# Designing a minibinder against an outer membrane protein beta-barrel domain-containing protein

Target sequence: MKKLSTLMLLIFASLFVNAQKKGTDWVKVGLHAGIPLADTKDTSSVALGVDAKYQFLDLKSFGLGLATGYTHYFKKNDAENIGLLPVAALLRYYPTRRFFLGADVGVGVAFLKEDTKAGFYYRPEIGYHDNKWNIFLFYQGAAVKENNIGAAGVGVNYNILRPVK

Starting binder sequence: SIYFHIKIHYSIYMDTAKELIETIKEYKKAKGDGKKADKLKEKIYFLATINLIEFLIYLKLLYQA

Backbone model:
């Protein structure tokens, strides 16, 4: 874990240096809200979270990058809160100027009451995009051990950096 | 220099690919030993994610070169 955490830090540092090169990349931040589903539908009431995305490779109608953030699954009754922190590759397809199809695929770190587990993370998205805003529907899941931590909902991201021209 | 960055990211990509293969072999041997298999599966997901991201960074840097 320590060695893998160090690699993640180095990846972020390298991406940040590349983002400071003017005018080639998107940096997106935002919020999302969803209804817990799958194995969390009976133990969590609502899922709320934040997004941070860095899209650094644009190939005509495709965008590639990195996605991270945090989703908090608020407990129901005597169940437990769950935190989910993804580190994922961002894949996007732009069928038109205003619409995107996307998916984040990677690893999700689940913070449970007295334990931390990691699993396969995925988050398909479909929505609207322009120079400033992304507004989207999503489903997210994290296959952690024997459970699927899931939610479906809506999100909004703001492009705090965008390509010049 | 951009060539130094290209070399670093390709090296990490290659190293994580090798470690991923080794970890998958260990996982197959440990199937049925619950705790050991679970830890190896987590490591596989981390390595696969790093491997993919480093490949994407490598491609971006090659495009810029």
């Amino acid at each position: 874990m320590k060695k893998l955490s160090t690699l993640m830090l180095l990846i972020f540092a390298s991406l940040f240096v590349n983002a400071q090169k003017k005018g080639t990349d998107w940096v997106k931040v935002g919020l999302h809200a969803g209804i817990p589903l799958a194995d969390t539908k009976d133990t969590s009431s609502v899922a709320l979270g934040v997004d941070a995305k860095y899209q650094f490779l644009d190939l005509k109608s495709f965008g590639l990058g990195l996605a991270t953030g945090y989703t908090h699954y608020f407990k129901k009754n005597d169940a437990e809160n769950i935190g989910l922190l993804p580190v994922a590759a961002l894949l996007r397809y732009y069928p038109t100027r205003r619409f995107f199809l996307g998916a984040d695929v990677g690893v999700g770190v689940a913070f449970l009451k007295e334990d931390t587990k990691a699993g396969f993370y995925y988050r398909p998205e479909i929505g609207y995009h322009d120079n400033k805003w992304n507004i989207f529907l999503f489903y997210q899941g994290a296959a952690v051990k024997e459970n699927n931590i899931g939610a479906a909902g809506v999100g909004v991201n703001y492009n705090i950096l965008r390509p010049v021209k | 220099s951009i060539y130094f960055h290209i070399k670093i990211h390709y090296s990490i990509y290659m190293d994580t690919a090798k470690e991923l293969i080794e970890t998958i072999k260990e996982y197959k041997k440990a199937k049925g030993d619950g705790k050991k298999a679970d830890k190896l599966k987590e490591k596989i997901y981390f390595l696969a994610t790093i491997n993919l991201i480093e490949f994407l960074i490598y491609l971006k840097l090659l495009y810029q070169a």

All structures and binding effects described here are computed predictions, not measurements.

## Trial 1: K60→L

K60, in the binder's second helix, forms a salt bridge with target D25, hydrogen-bonds to the backbone of target F56, and lies against F56 and L57. Would K60→L make the complex more or less stable?

Less stable, by prediction, so the starting design remains the running best. The variant has no reliable placement on the target. Leucine can supply neither the charge nor the side-chain hydrogen bond, which probably explains the loss.

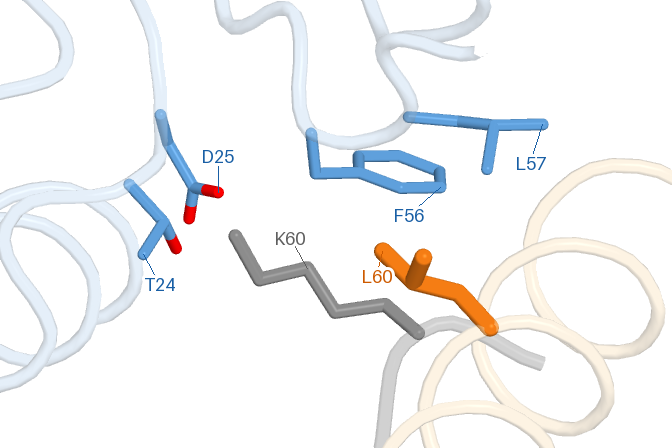
K60→L beside target D25, F56 and L57, with the old side chain in gray, the new one in orange and target residues in blue. Each close-up shows one of several predicted models, with close polar atoms joined by dashes; only those that persist from model to model count as bonds in the text.

## Trial 2: L59→I

Binder L59, also in the second helix, only grazes target L57. What does L59→I do to affinity?

It has no discernible effect on predicted affinity, and L59 stays. Isoleucine rests more fully against target L57, but exchanging similar hydrophobic side chains at this edge seems to matter little.

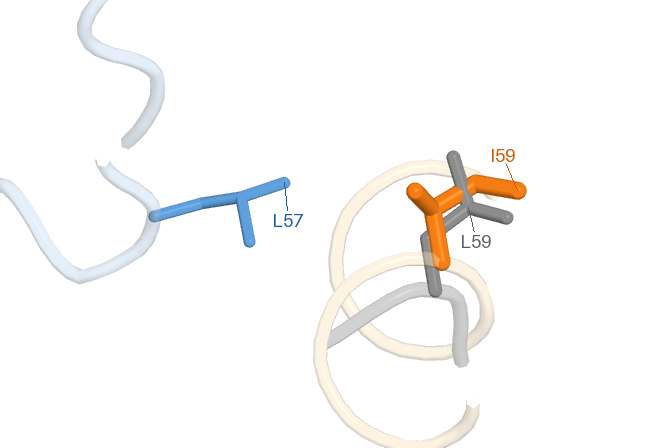
L59→I near target L57.

## Trial 3: D15→E

D15, in the binder's first helix, makes no lasting contact with the target. How does D15→E affect recognition?

Predicted recognition looks essentially the same, and D15 stays. Glutamate keeps the charge and, although longer, also finds no regular partner in this pose.

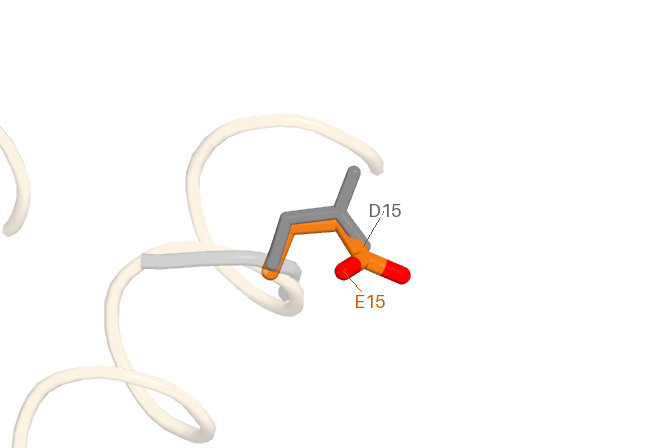
D15→E, with no target residue close enough to draw.

## Trial 4: K41→E and I57→L

In the binder's second helix, K41 has no consistent target contact, while I57 nestles against target L15 and F56. With K41→E and I57→L, does the variant bind more tightly than the running best?

No; predicted binding is weaker, and both are dropped. Its position on the target becomes uncertain. Either the charge reversal or the altered branching at a hydrophobic contact could be responsible.

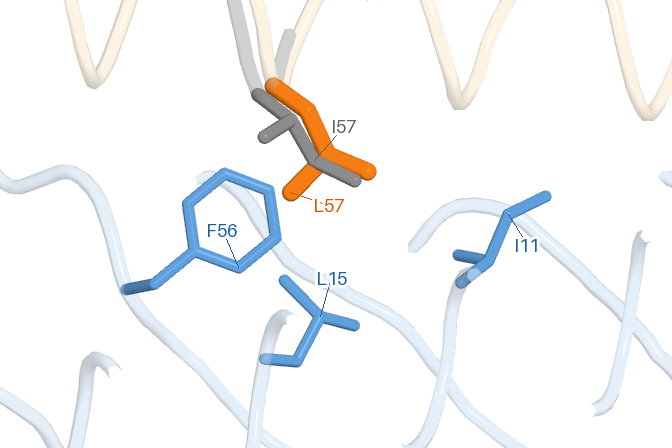
I57→L among target I11, L15 and F56.

## Trial 5: H9→N and Y58→F

Neither H9, in the binder's first helix, nor Y58, in its second, touches the target consistently. Would H9→N with Y58→F be a step backward?

No, it is a large predicted step forward, and this becomes the running best. N9 just brushes target L10, and F58 still has no regular partner, but the binder shifts. Its I12 now meets target T6 and L10, and its T16 hydrogen-bonds to target K3, while its F46 leaves target M8, V107 and V109. The gain may come from engaging the first helix, though neither substitution can be credited alone.

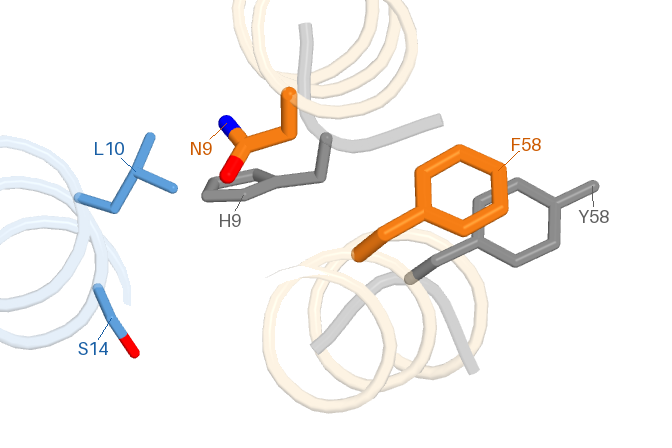
H9→N and Y58→F, with target L10 and S14.

## Trial 6: E42→R and I57→Y

Binder E42, in the second helix, lies against target K117 and A118, and binder I57 now contacts target L10 and F56. Hypothetically, would E42→R with I57→Y make binding worse or better?

Far worse, the prediction says, and neither is kept. No dependable binding arrangement emerges. Arginine may repel target K117, and tyrosine may crowd the hydrophobic site, but their effects cannot be separated.

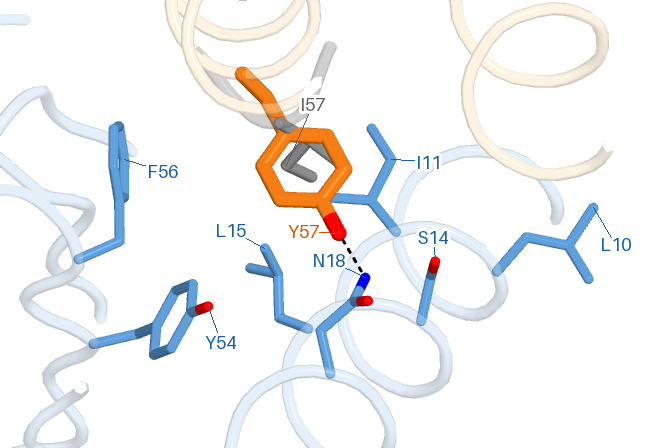
I57→Y surrounded by target residues including L10, S14, Y54 and F56.

## Trial 7: H5→L and Q64→D

H5, in the binder's first helix, skims target A13. Q64, near the end of the second, makes a backbone hydrogen bond to target K21. Would H5→L with Q64→D leave the complex more or less stable?

More stable, as modelled, and the pair enters the running best. L5 settles against target A13, while D64 only grazes target V17 and K21. Binder N9, T49 and K60 gain contact with target L10, V107 and L57 respectively, although K60 loses hydrogen bonds to target S14 and Y54. Leucine's hydrophobic fit is a plausible but untested cause.

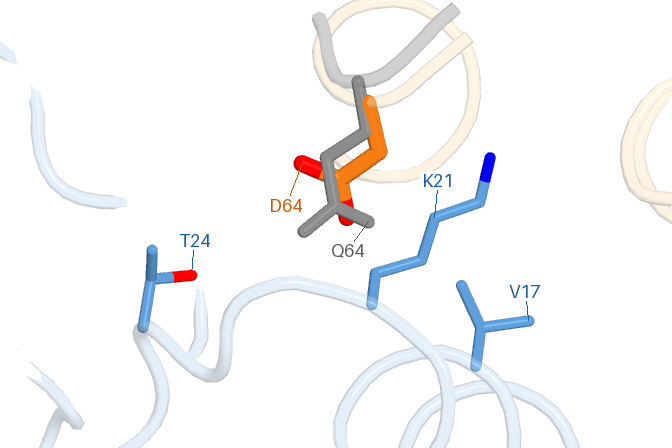
Q64→D near target V17, K21 and T24.

## Trial 8: Y45→E and K60→H

Binder Y45, in the second helix, covers target V107, G119 and F120. Binder K60 pairs with target D25 and leans on F56 and L57. What do Y45→E and K60→H do to affinity?

Predicted affinity decreases sharply, and both are discarded. The binder no longer docks convincingly. Glutamate brings charge to a nonpolar patch, and histidine probably gives up the salt bridge; either could hurt.

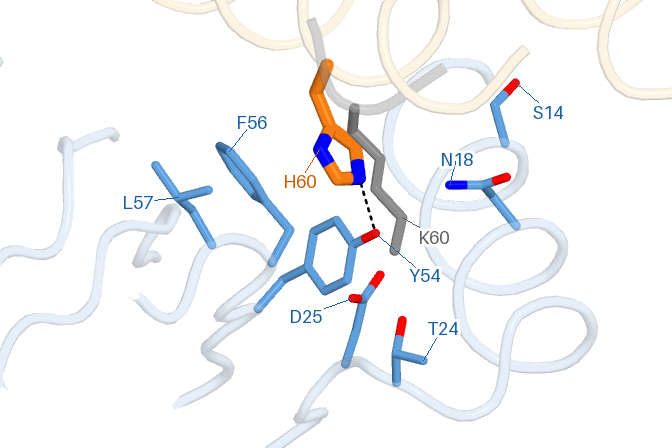
K60→H near target residues including D25, F56 and L57.

## Trial 9: L47→F and I53→Q

In the binder's second helix, L47 touches target K3, and I53 sits against target L7 and L66. How would L47→F with I53→Q affect recognition?

Predicted recognition suffers badly, so the running best stands. No trustworthy pose is found. A polar glutamine between two leucines is a likely liability, though the bulkier phenylalanine may contribute.

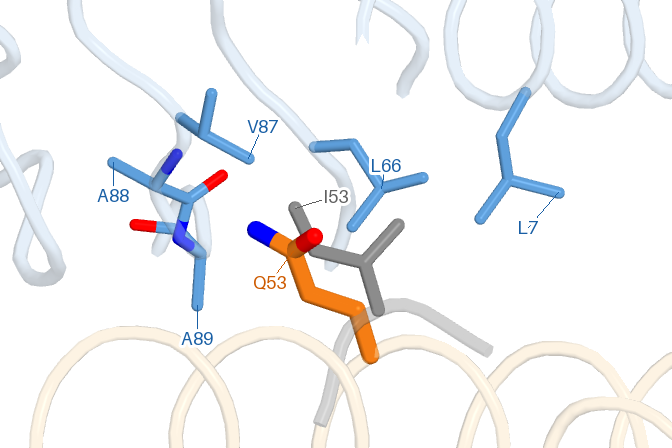
I53→Q among target L7, L66, V87, A88 and A89.

## Trial 10: Y45→N

Binder Y45 lays its ring across target V107, G119 and F120. Does the Y45→N variant bind more tightly than the running best?

No; predicted binding is much weaker, and Y45 stays. The modelled pose becomes unreliable after this single substitution. The patch apparently needs a broad, largely nonpolar side chain, which neither asparagine nor the earlier glutamate offers.

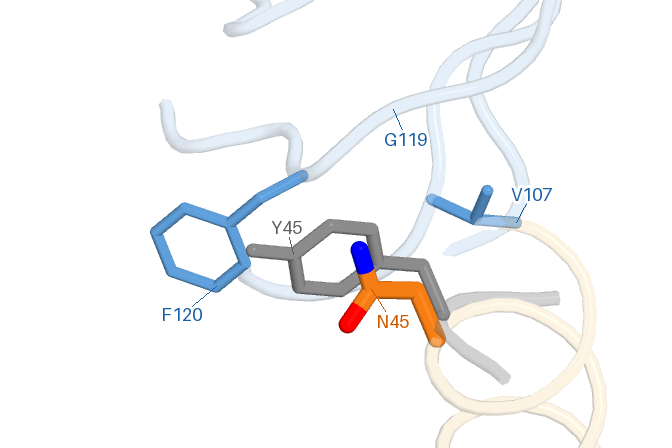
Y45→N facing target V107, G119 and F120.

## Trial 11: K60→H

Binder K60 still bridges to target D25 while resting on target F56 and L57. Would K60→H alone be a step backward?

Yes, predicted binding worsens greatly, and K60 stays. With no well-defined pose here either, this substitution could by itself account for trial 8. Histidine is shorter and usually neutral, so its result and leucine's both suggest a need for lysine's reach and positive charge.

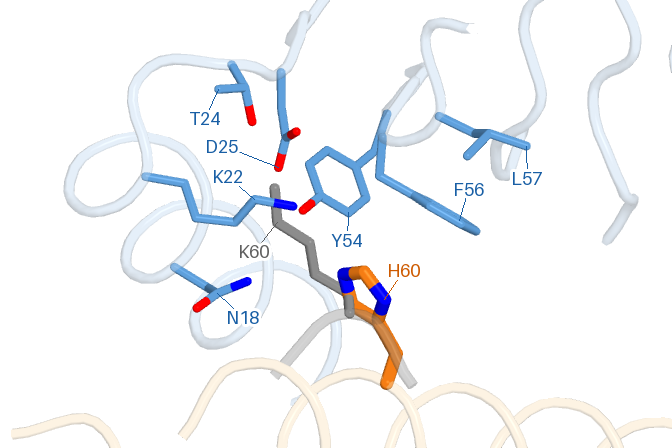
K60→H near target residues including D25, Y54, F56 and L57.

## Trial 12: L5→Y and L56→Y

Binder L5 contacts target A13, and binder L56, in the second helix, fits against target F56 and L64. Would L5→Y with L56→Y make binding worse or better?

Much worse, by prediction, and both leucines stay. The variant cannot be placed with confidence. Large rings tipped with hydroxyls may fit these nonpolar contacts poorly, though the fault could lie at either site.

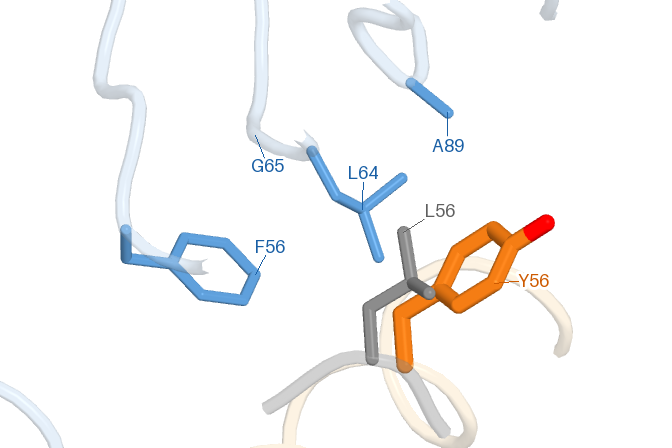
L56→Y beside target F56, L64, G65 and A89.

## Trial 13: E54→M

Binder E54, in the second helix, lies against target L10. With E54→M, would the complex be more or less stable?

Far less stable, as computed, so E54 stays. Methionine only brushes target M8, and the binder moves. Its L5 trades target A13 for S14, its I12 trades target T6 for L7, and its N9 loses target L10, while its F46 regains target V107. Methionine might seem well suited to a neighbouring leucine, but it appears to disturb the seating of the first helix.

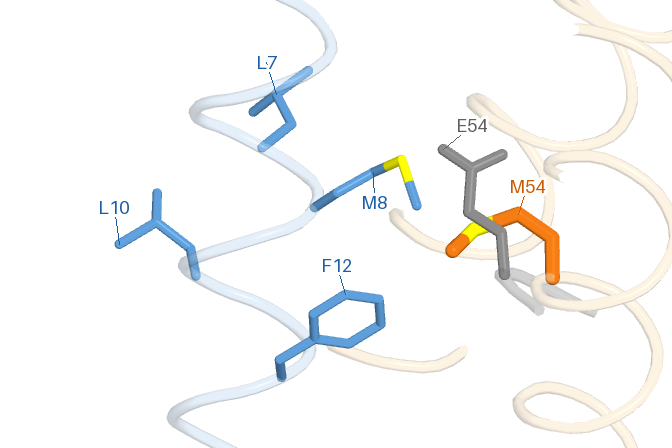
E54→M with target L7, M8, L10 and F12.

## Trial 14: D15→E and K41→E

Binder D15 now forms a salt bridge with target K3, while binder K41 still has no regular partner. What do D15→E and K41→E do to affinity?

Predicted affinity falls steeply, and neither is kept. There is no credible pose to inspect. D15→E made no difference in trial 3, but it had no salt bridge to disturb then, so K41→E cannot simply take the blame.

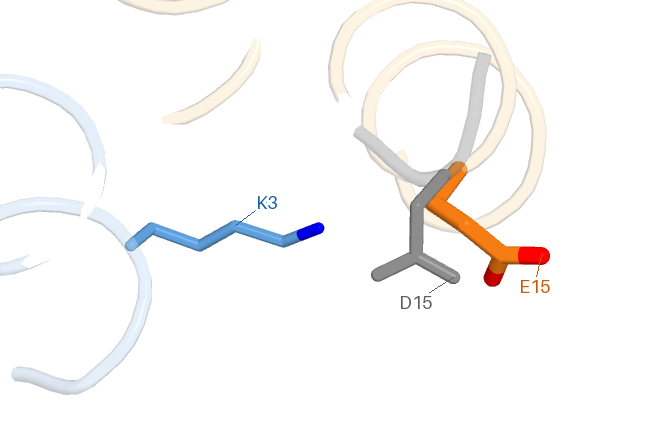
D15→E beside target K3.

## Trial 15: D64→A

Binder D64 makes only glancing contact with target V17 and K21. How does D64→A affect recognition?

Predicted recognition improves, and A64 joins the running best. Its backbone hydrogen-bonds to target K21, and binder K60 recovers its hydrogen bonds to target S14. In exchange, K60 leaves target L57 and binder T49 loses its hold on target V107. A small, neutral, helix-favoring residue may let this end of the binder settle more comfortably.

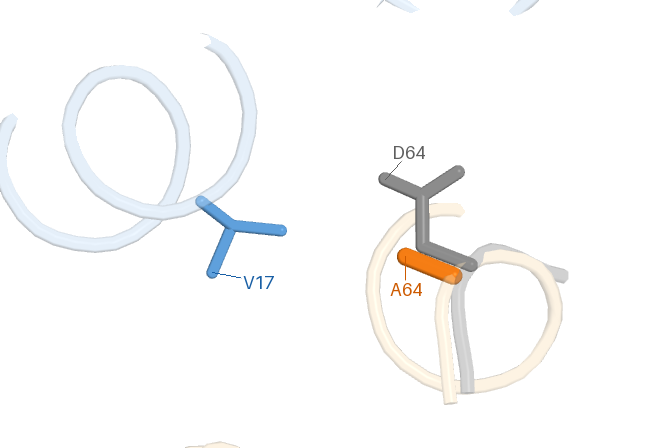
D64→A near target V17.

## Trial 16: A17→F and A37→P

Neither A17, in the binder's first helix, nor A37, early in its second, has a lasting target contact. With A17→F and A37→P, does the variant bind more tightly than the running best?

No, predicted binding is essentially unchanged, and both alanines stay. Neither new residue engages the target, which probably explains why such different side chains are tolerated.

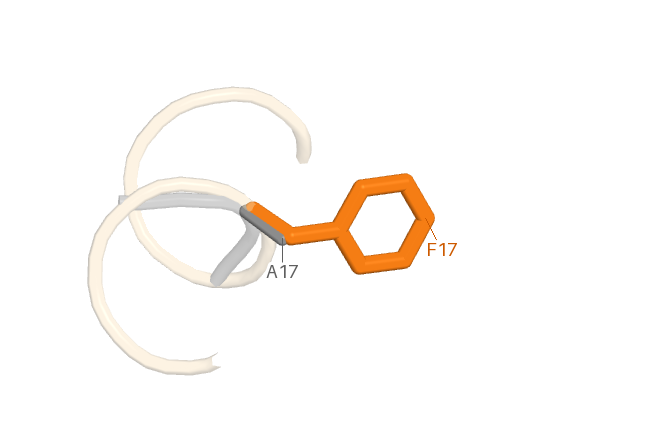
A17→F, with no target residue within drawing range.

## Trial 17: K41→E and A64→Q

Binder K41 remains without a steady partner, and binder A64 makes its backbone hydrogen bond to target K21. Would K41→E with A64→Q be a step backward?

Yes, predicted binding worsens markedly, and both are dropped. Q64 rests against target V17 without the K21 bond, binder T49 regains target V107, and E41 finds no consistent contact. The lost bond may matter, but K41→E also appears in two earlier losses. It is never tested alone, and its contacts offer no explanation.

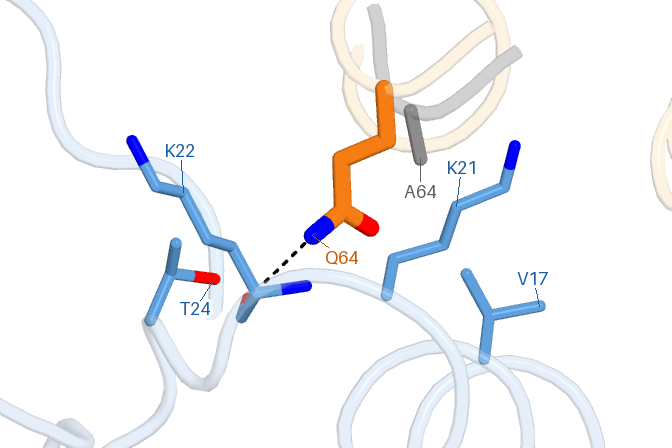
A64→Q near target V17, K21, K22 and T24.

## Trial 18: E19→K

E19, in the binder's first helix, forms a salt bridge with target K3. Would E19→K make binding worse or better?

Worse, by prediction, so E19 stays. K19 still touches target K3, but now brings two positive charges together, and binder L47 loses its contact with K3. Replacing attraction with repulsion is the likely cause.

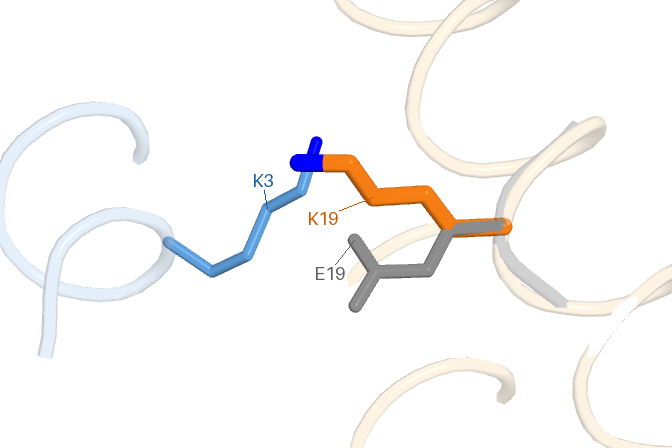
E19→K beside target K3.

## The best design and what the target wants

The best design comes from trial 15 and carries H5→L, H9→N, Y58→F and Q64→A. It is predicted to bind far better than the starting design, with a confidently modelled interface.

Final binder sequence: SIYFLIKINYSIYMDTAKELIETIKEYKKAKGDGKKADKLKEKIYFLATINLIEFLIFLKLLYAA

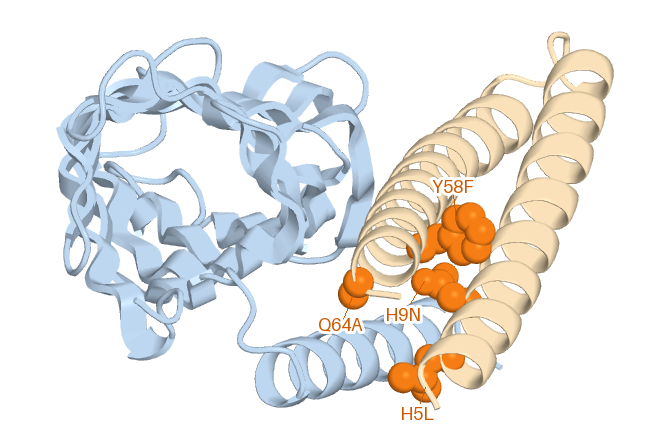
The final complex, with the target in pale blue, the binder in pale orange and side chains that differ from the start as orange spheres.

The predictions favor a largely hydrophobic face on the binder's second helix. Y45 supplies a broad ring for target V107 and F120. Binder L52, I53, L56 and I57 supply aliphatic side chains for the surface formed by target L7, L10, F56, L64, L66 and A89, although substitutions here are tested only in pairs, and L52 not at all. The first helix adds binder L5, N9 and I12 against target A13, L10 and T6.

Around this face, the predictions favor a long, positive side chain at binder position 60 for target D25 and S14, and a negative one at position 19 for target K3. They also favor keeping binder E54 beside target L10, and alanine over aspartate at binder position 64.

They argue against a small polar residue at binder position 45, leucine or histidine at 60, methionine at 54 and a positive charge at 19. With less certainty, they discourage glutamine at 53, tyrosine at 5, 56 or 57, arginine at 42 and glutamate at 41.